Designing a nanobody against RcsB

The target is a segment of RcsB, a response regulator from Enterobacteriaceae.

Target sequence: MNNMNVIIADDHPIVLFGIRKSLEQIEWVNVVGEFEDSTALINNLPKLDAHVLITDLSMPGDKYGDS

The starting binder is a nanobody: QVQLVESGGGLVQAGGSLRLSCAASGRNSYFVRMGWFRQAPGKERESVAAIYSGSGRTHYADSVKGRFTISRDNSKNTVYLQMNSLKPEDTAVYYCAAIRRITSSGLETYDYWGQGTQVTVSS

Co-folded model of the target and the binder:
């Protein structure tokens, strides 16, 4: 069973906390990044092997995950 | 439930070489970054080398550049530290450490640590 590496991004920390806690219930999902702003996301994206991006549509420049 | 176990430490003469291994075991043992730290008696723990799992990018402390090489075996949850041209000042307990995720703070907080393996370099 292959694990799925997920990045989550939202400019509201309590939303990020909720999303991360929900994803942590899924054994085959790894939350590899958790970002509150698009600058931090973009700067760290090259360091990560991510399959899916879950992001808030209100963040500048971000629209959808890459899978 | 994840454990990091170091091995390969020992006593070696100055100029010699050692290879440390760190095996990650347990469920959900994917880490975005793994690294090596060391702590000599009476000194604070310091970063030695690190590797990112996604990019393979490495980083080294200035004091070990050109002498130490960190690597990862893609078929195993194992990282290695090849230590060449060892000096007495490299004497320390070496710890494997890992980060499960990167966050907006930018602080690399290592949440997972091994028990350490002793490296002693005699002159």
């Amino acid at each position: 069973m292959n694990n799925m590496n997920v990045i989550i991004a939202d400019d509201h920390p309590i939303v990020l906390f909720g999303i991360r806690k929900s994803l942590e219930q899924i054994e085959w999902v790894n939350v590899v990044g958790e970002f509150e702003d698009s600058t931090a996301l973009i700067n760290n994206l090259p360091k990560l092997d991510a399959h899916v991006l879950i992001t808030d549509l209100s963040m500048p420049g971000d629209k959808y995950g890459d899978s | 439930q994840v454990q990091l176990v170091e091995s390969g430490g020992g006593l070696v003469q100055a100029g010699g070489s050692l290879r440390l291994s760190c095996a990650a075991s347990g469920r959900n043992s994917y880490f975005v970054r793994m690294g090596w730290f060391r702590q000599a008696p009476g000194k604070e723990r310091e970063s030695v080398a690190a590797i990112y799992s996604g990019s393979g990018r490495t980083h080294y402390a200035d004091s070990v550049k050109g002498r130490f090489t960190i690597s990862r075996d893609n078929s195993k949850n194992t990282v290695y530290l090849q230590m060449n041209s060892l000096k007495p000042e490299d004497t320390a307990v070496y710890y494997c450490a890992a980060i499960r995720r990167i966050t907006s703070s930018g602080l690399e907080t290592y949440d997972y640590w091994g028990q350490g393996t002793q490296v002693t370099v005699s002159s």

Numbering runs sequentially along each chain, not by an antibody scheme. The site centers on the target's strand residues V29 to F35, flanked by helical R20, E24, N44 and K47 and loop residues E36 and L48. At the start, binder CDR3 residues R101, I102 and S104 lie along the strand, with Y30 and V32 of CDR1 and Y52 of CDR2 nearby.

Every structure and outcome here reflects a computer model's view of the interface, and none is a lab result. Each design adds binder substitutions to the reference, the best design so far.

1. If the reference acquires S55->I and I102->F, which way does predicted binding move? Downward, most likely. I102 pairs its backbone with target V32 and E34 and nestles against F35, N44, K47 and L48, while S55 only grazes the target. The new complex cannot be placed reliably, so crowding by the phenyl ring is only a guess.

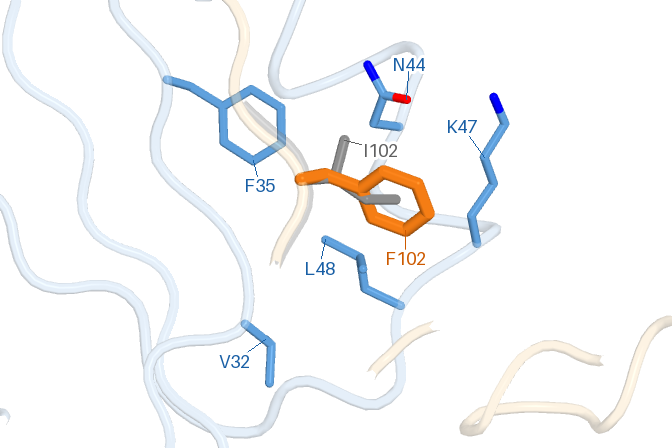
I102->F beside target V32, F35, N44, K47 and L48, with the old side chain gray, the new one orange and target residues blue. The close-ups each come from a single predicted structure, whose polar contacts are dashed; some don't hold up in repeat predictions, and the text doesn't count them.

2. Is the Y30->F, R100->F design predicted to bind more strongly than the reference? No, much more weakly. Y30 rests on target N5, N30 and V32, and R100 just brushes V31 and V32. The substitutions remove a hydroxyl and a charge, but with no dependable pose, neither can be singled out.

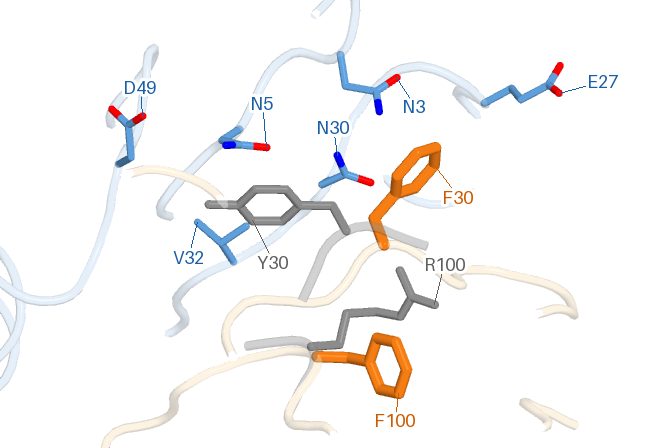
Y30->F and R100->F near target N5, N30 and V32.

3. Are G106->S and Y110->F a good idea for binding? Yes, predicted affinity rises, and this design becomes the reference. Neither CDR3 position touches the target steadily, before or after. Binder T103 now leans on target E34, suggesting an indirect effect on loop shape.

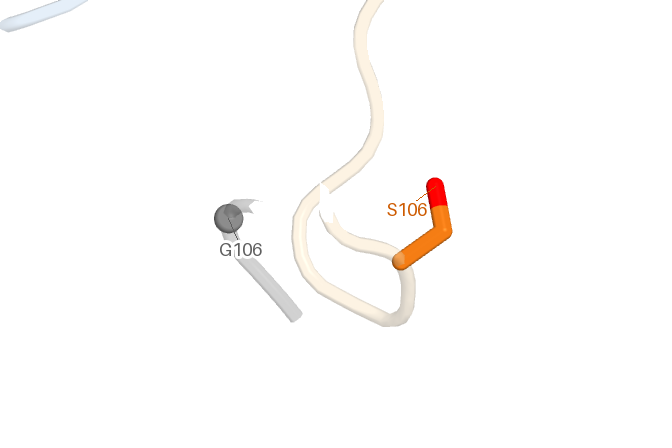
G106->S, with the old binder laid onto the new pose and no target residue close enough to draw.

4. How would T103->S and S104->R change the interaction? They are predicted to weaken it greatly. R104 forms a salt bridge with target E36, but gives up serine's hydrogen bonds to the E34 and E36 backbones. S103, a methyl group smaller, hardly reaches E34. The new charge pair apparently cannot repay these losses.

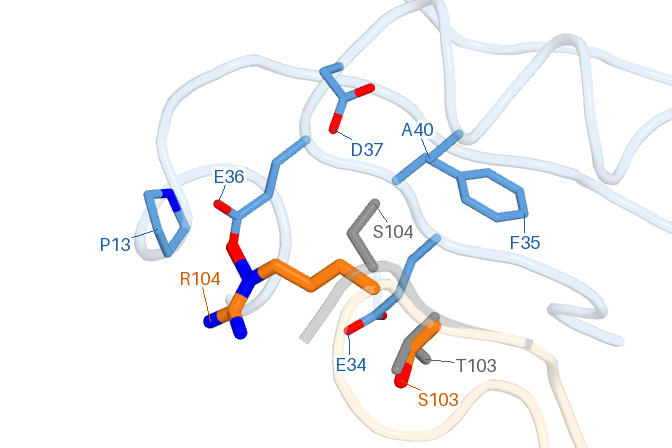
T103->S and S104->R near target E34, F35, E36 and D37.

5. Do S55->Y and T103->Y tend to improve or spoil binding? In the model, they spoil it. Y55 gains a backbone hydrogen bond with target P46, Y103 still contacts E34, and binder Y30 gains a hydrogen bond to N5. However, I102 loses its packing against target N44, and S104 against E36, so the added bulk may unseat CDR3.

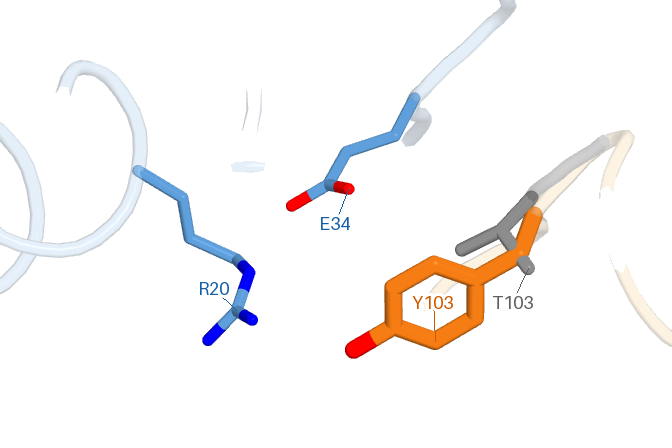
T103->Y beside target R20 and E34.

6. Where does predicted binding go if the reference acquires S104->Y? Sharply downward. Tyrosine keeps the backbone pairing with target E34 and reaches D37 and A40, but loses both the packing on E36 and the hydrogen bond to its backbone. This lone substitution suggests that a small polar side chain fits best here.

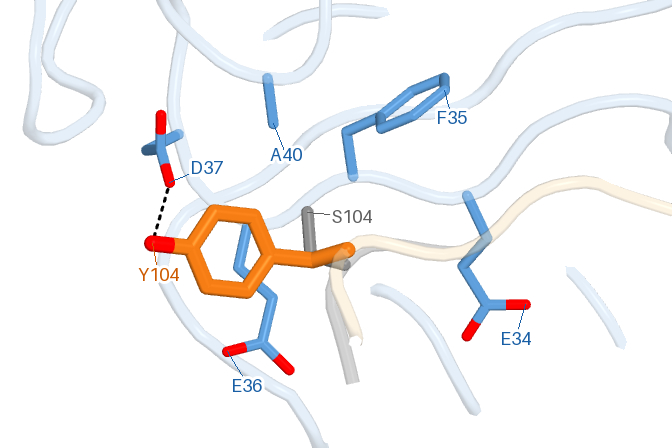
S104->Y near target E34, E36, D37 and A40.

7. Is the R100->K design a stronger binder than the reference? Yes, it is predicted to be stronger, and it becomes the reference. Lysine keeps the positive charge in a slimmer side chain. Both residues merely skim target V31 and V32, so the contacts do not explain the gain.

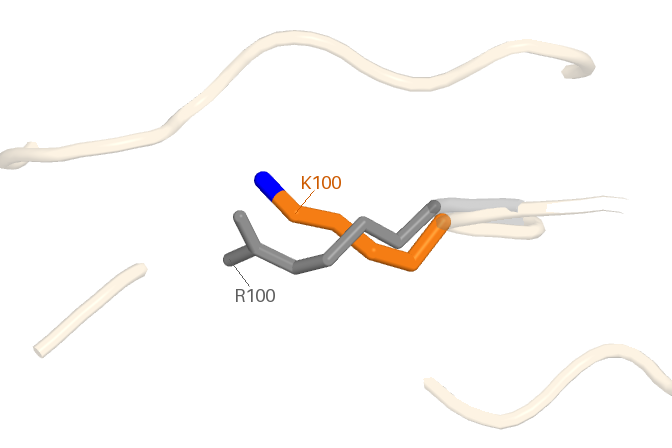
R100->K, with no target residue close enough to draw.

8. Are N28->F and K100->I a good or bad idea? Bad, as predicted binding drops. F28 loses asparagine's faint contact with target E27, V29 and N30, while I100 skims V31 and V32 as lysine does. Two polar residues turn hydrophobic without gaining packing, which may account for the decline.

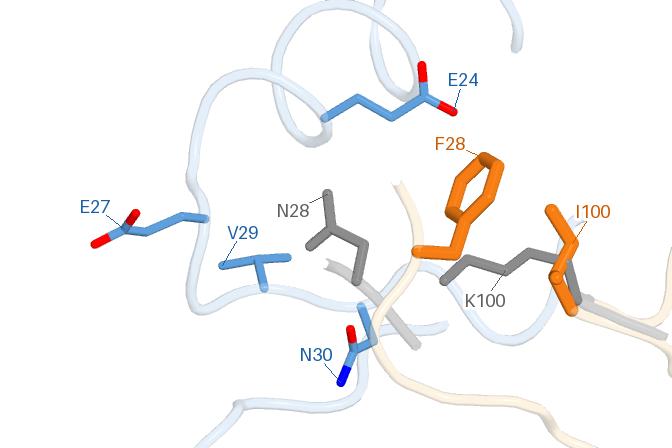
N28->F and K100->I near target E24, E27, V29 and N30.

9. What would Y30->L and I102->V do to the interaction? They would weaken it considerably, the model predicts. L30 only grazes target N3 and N30. V102 keeps its backbone bonds and F35 contact, but falls short of N44, K47 and L48. Binder S55 gains contact with target K47, while binder E108 loses the salt bridge it makes with that lysine in the reference. Both smaller side chains seem to underfill their sites.

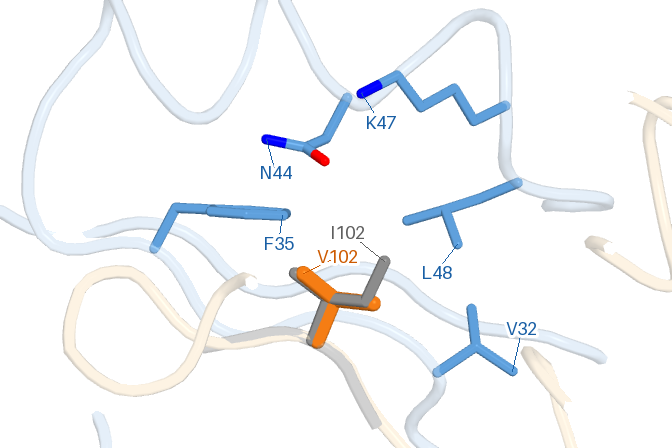
I102->V beside target V32, F35, N44, K47 and L48.

10. Are M34->R and L107->G expected to improve or spoil binding? They improve it, and both carry forward into the reference. Neither position has steady target contact in either form. Glycine may let CDR3 bend more easily, but the contacts offer no explanation.

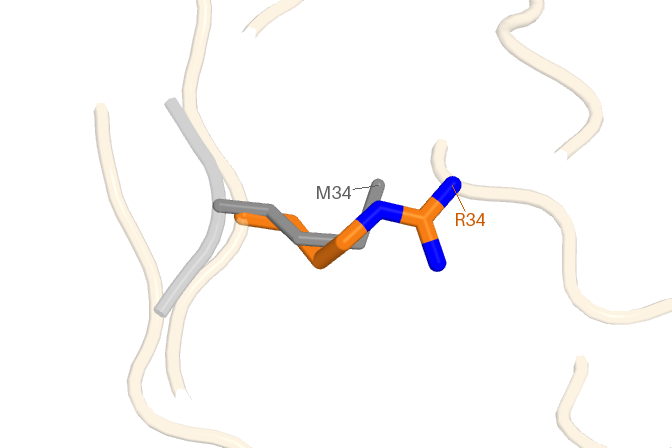
M34->R, with no target residue close enough to draw.

11. Suppose the reference acquires S55->G and R101->H: which way does predicted binding move? Steeply downward. R101 forms a salt bridge with target E24, hydrogen-bonds to the V31 backbone, and lies against V31, V32 and the like-charged R20. Shorter, mostly neutral histidine keeps only V32, the likelier source of the loss. G55 remains peripheral, and binder G54 gains a backbone bond with target K47.

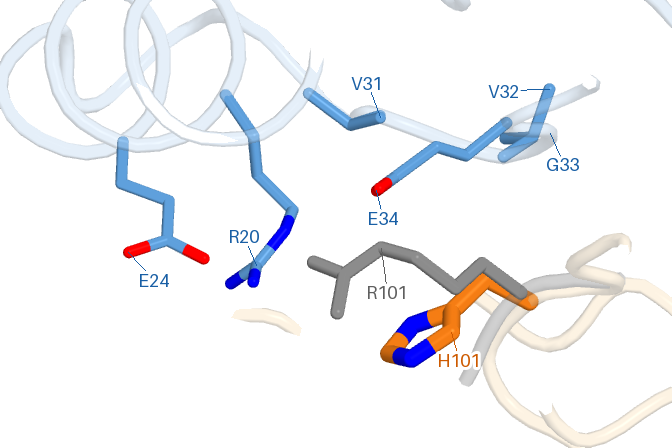
R101->H near target R20, E24, V31 and V32.

12. Does the Y30->H, E108->I design bind more strongly than the reference? No, its predicted binding is far weaker. H30 retains target N30 but loses N5 and V32, and uncharged I108 forfeits the salt bridge with K47. Binder R27 picks up target E27, apparently too little to compensate.

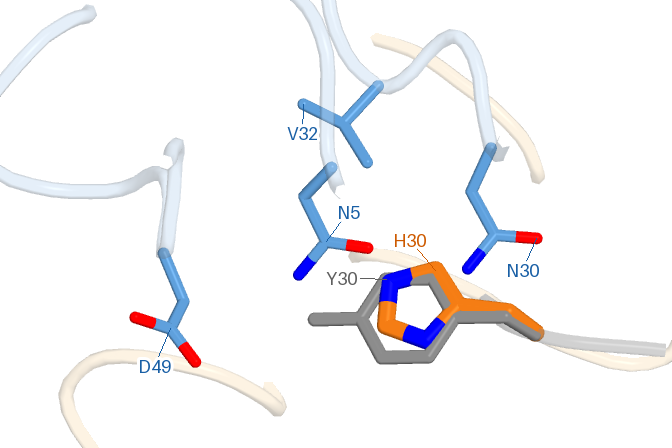
Y30->H near target N5, N30, V32 and D49.

13. Is it a good idea to make R27->S and I102->T? No, predicted binding falls a long way. S27 loses a marginal contact with target Q25 and E27. T102 keeps the backbone pairing and most neighbors but loses K47, and binder S104 comes off target F35. A hydroxyl probably suits the nonpolar surroundings of F35 and L48 poorly.

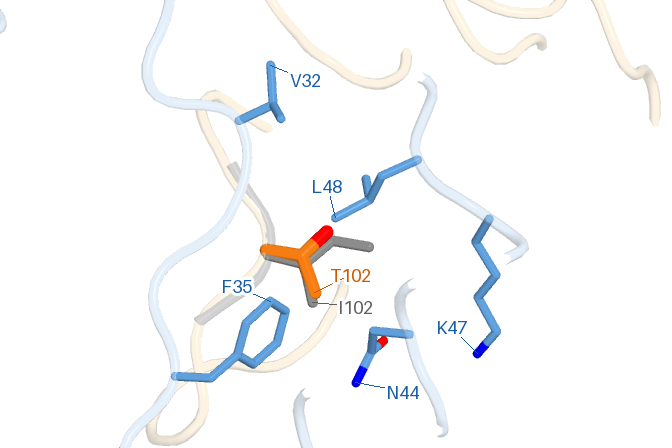
I102->T beside target V32, F35, N44, K47 and L48.

14. How would V32->P and E108->K affect the interaction? They are expected to weaken it severely. Binder P32 still touches target V32 but loses L48, and K108 replaces the salt bridge to K47 with a like charge that makes no steady contact. CDR3 shifts too: R101 gains a salt bridge with target E34 but loses its V31 hydrogen bond, I102 leaves K47, and T103 leaves E34.

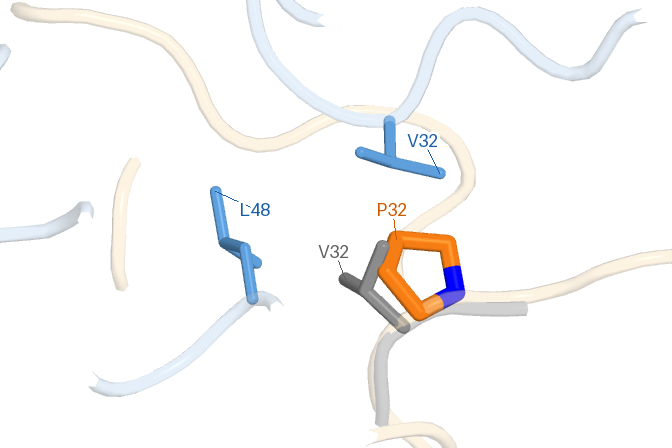
V32->P beside target V32 and L48.

15. Does Y30->N tend to help or harm binding? It is predicted to harm it. The binder's asparagine reaches only target N30, whereas tyrosine also covers N5 and V32. With nothing else substituted, the broad ring seems to be what this patch needs.

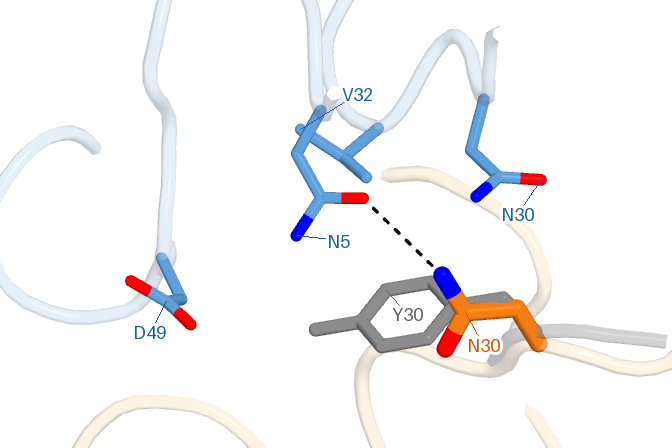
Y30->N near target N5, N30, V32 and D49.

16. With G54->S and R101->Y, where does predicted binding head? Far downward. S54 gains a hydrogen bond to target N5 and contact with D49, and binder E108 packs against K47. Y101 hydrogen-bonds to target R20 and still touches V32, but loses the E24 salt bridge and V31 hydrogen bond, while T103 slips off E34. Arginine's bonds seem worth more than relieving its repulsion with R20.

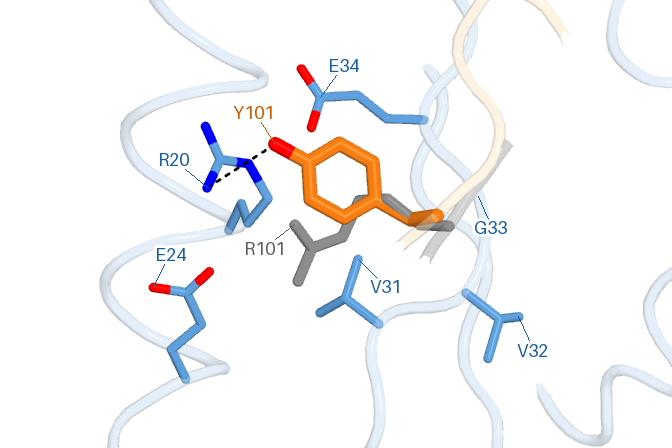
R101->Y near target R20, E24, V31 and V32.

17. Is the E108->D design stronger than the reference? No, it is predicted to be weaker. The salt bridge with target K47 survives, but binder S104 loses contact with F35. Aspartate is one carbon shorter and may tug the loop out of position to reach the lysine.

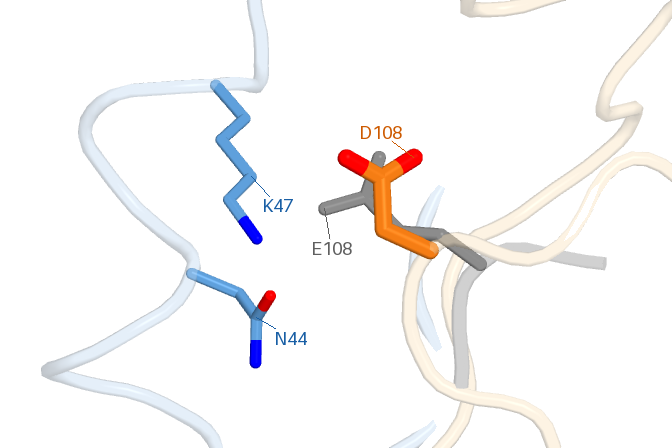
E108->D beside target N44 and K47.

The best overall is design 10, which carries M34->R, R100->K, G106->S, L107->G and Y110->F. It has a confidently modelled interface and is predicted to bind far better than the start.

Final sequence: QVQLVESGGGLVQAGGSLRLSCAASGRNSYFVRRGWFRQAPGKERESVAAIYSGSGRTHYADSVKGRFTISRDNSKNTVYLQMNSLKPEDTAVYYCAAIKRITSSSGETFDYWGQGTQVTVSS

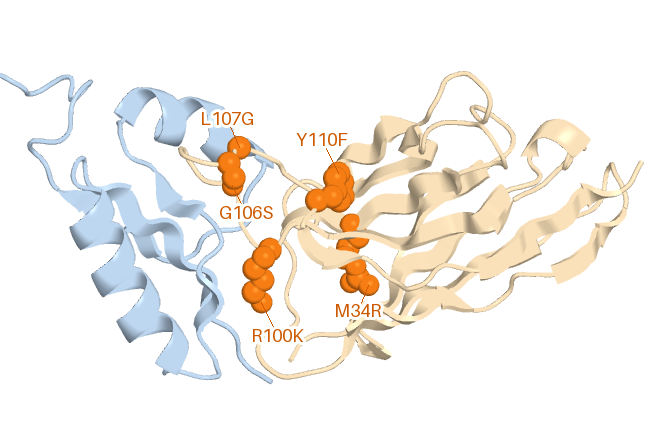
The final complex, with the target pale blue, the binder pale orange and side chains that differ from the start as orange spheres.

The predictions favor a CDR3 whose backbone pairs with target V32 and E34. Along it, they favor a long positive side chain at R101 reaching target E24, a branched hydrophobic one at I102 filling the space by F35 and L48, and a small polar one at S104 bonding to the E36 backbone. T103 rests on target E34, and E108 supplies a negative charge with enough reach for K47, which Y52 also touches. In CDR1, Y30 spreads its ring over target N5, N30 and V32, while binder V32 adds nonpolar contact with V32 and L48.

The evidence is most direct for Y30, S104 and E108, each substituted alone; the other contact positions are altered only in pairs, if at all. The gains all come from positions with little or no target contact. The predictions argue against bulk at 104, resizing or adding polarity at 102, shrinking 30, removing the charge at 101, and shortening, neutralizing or reversing the acid at 108.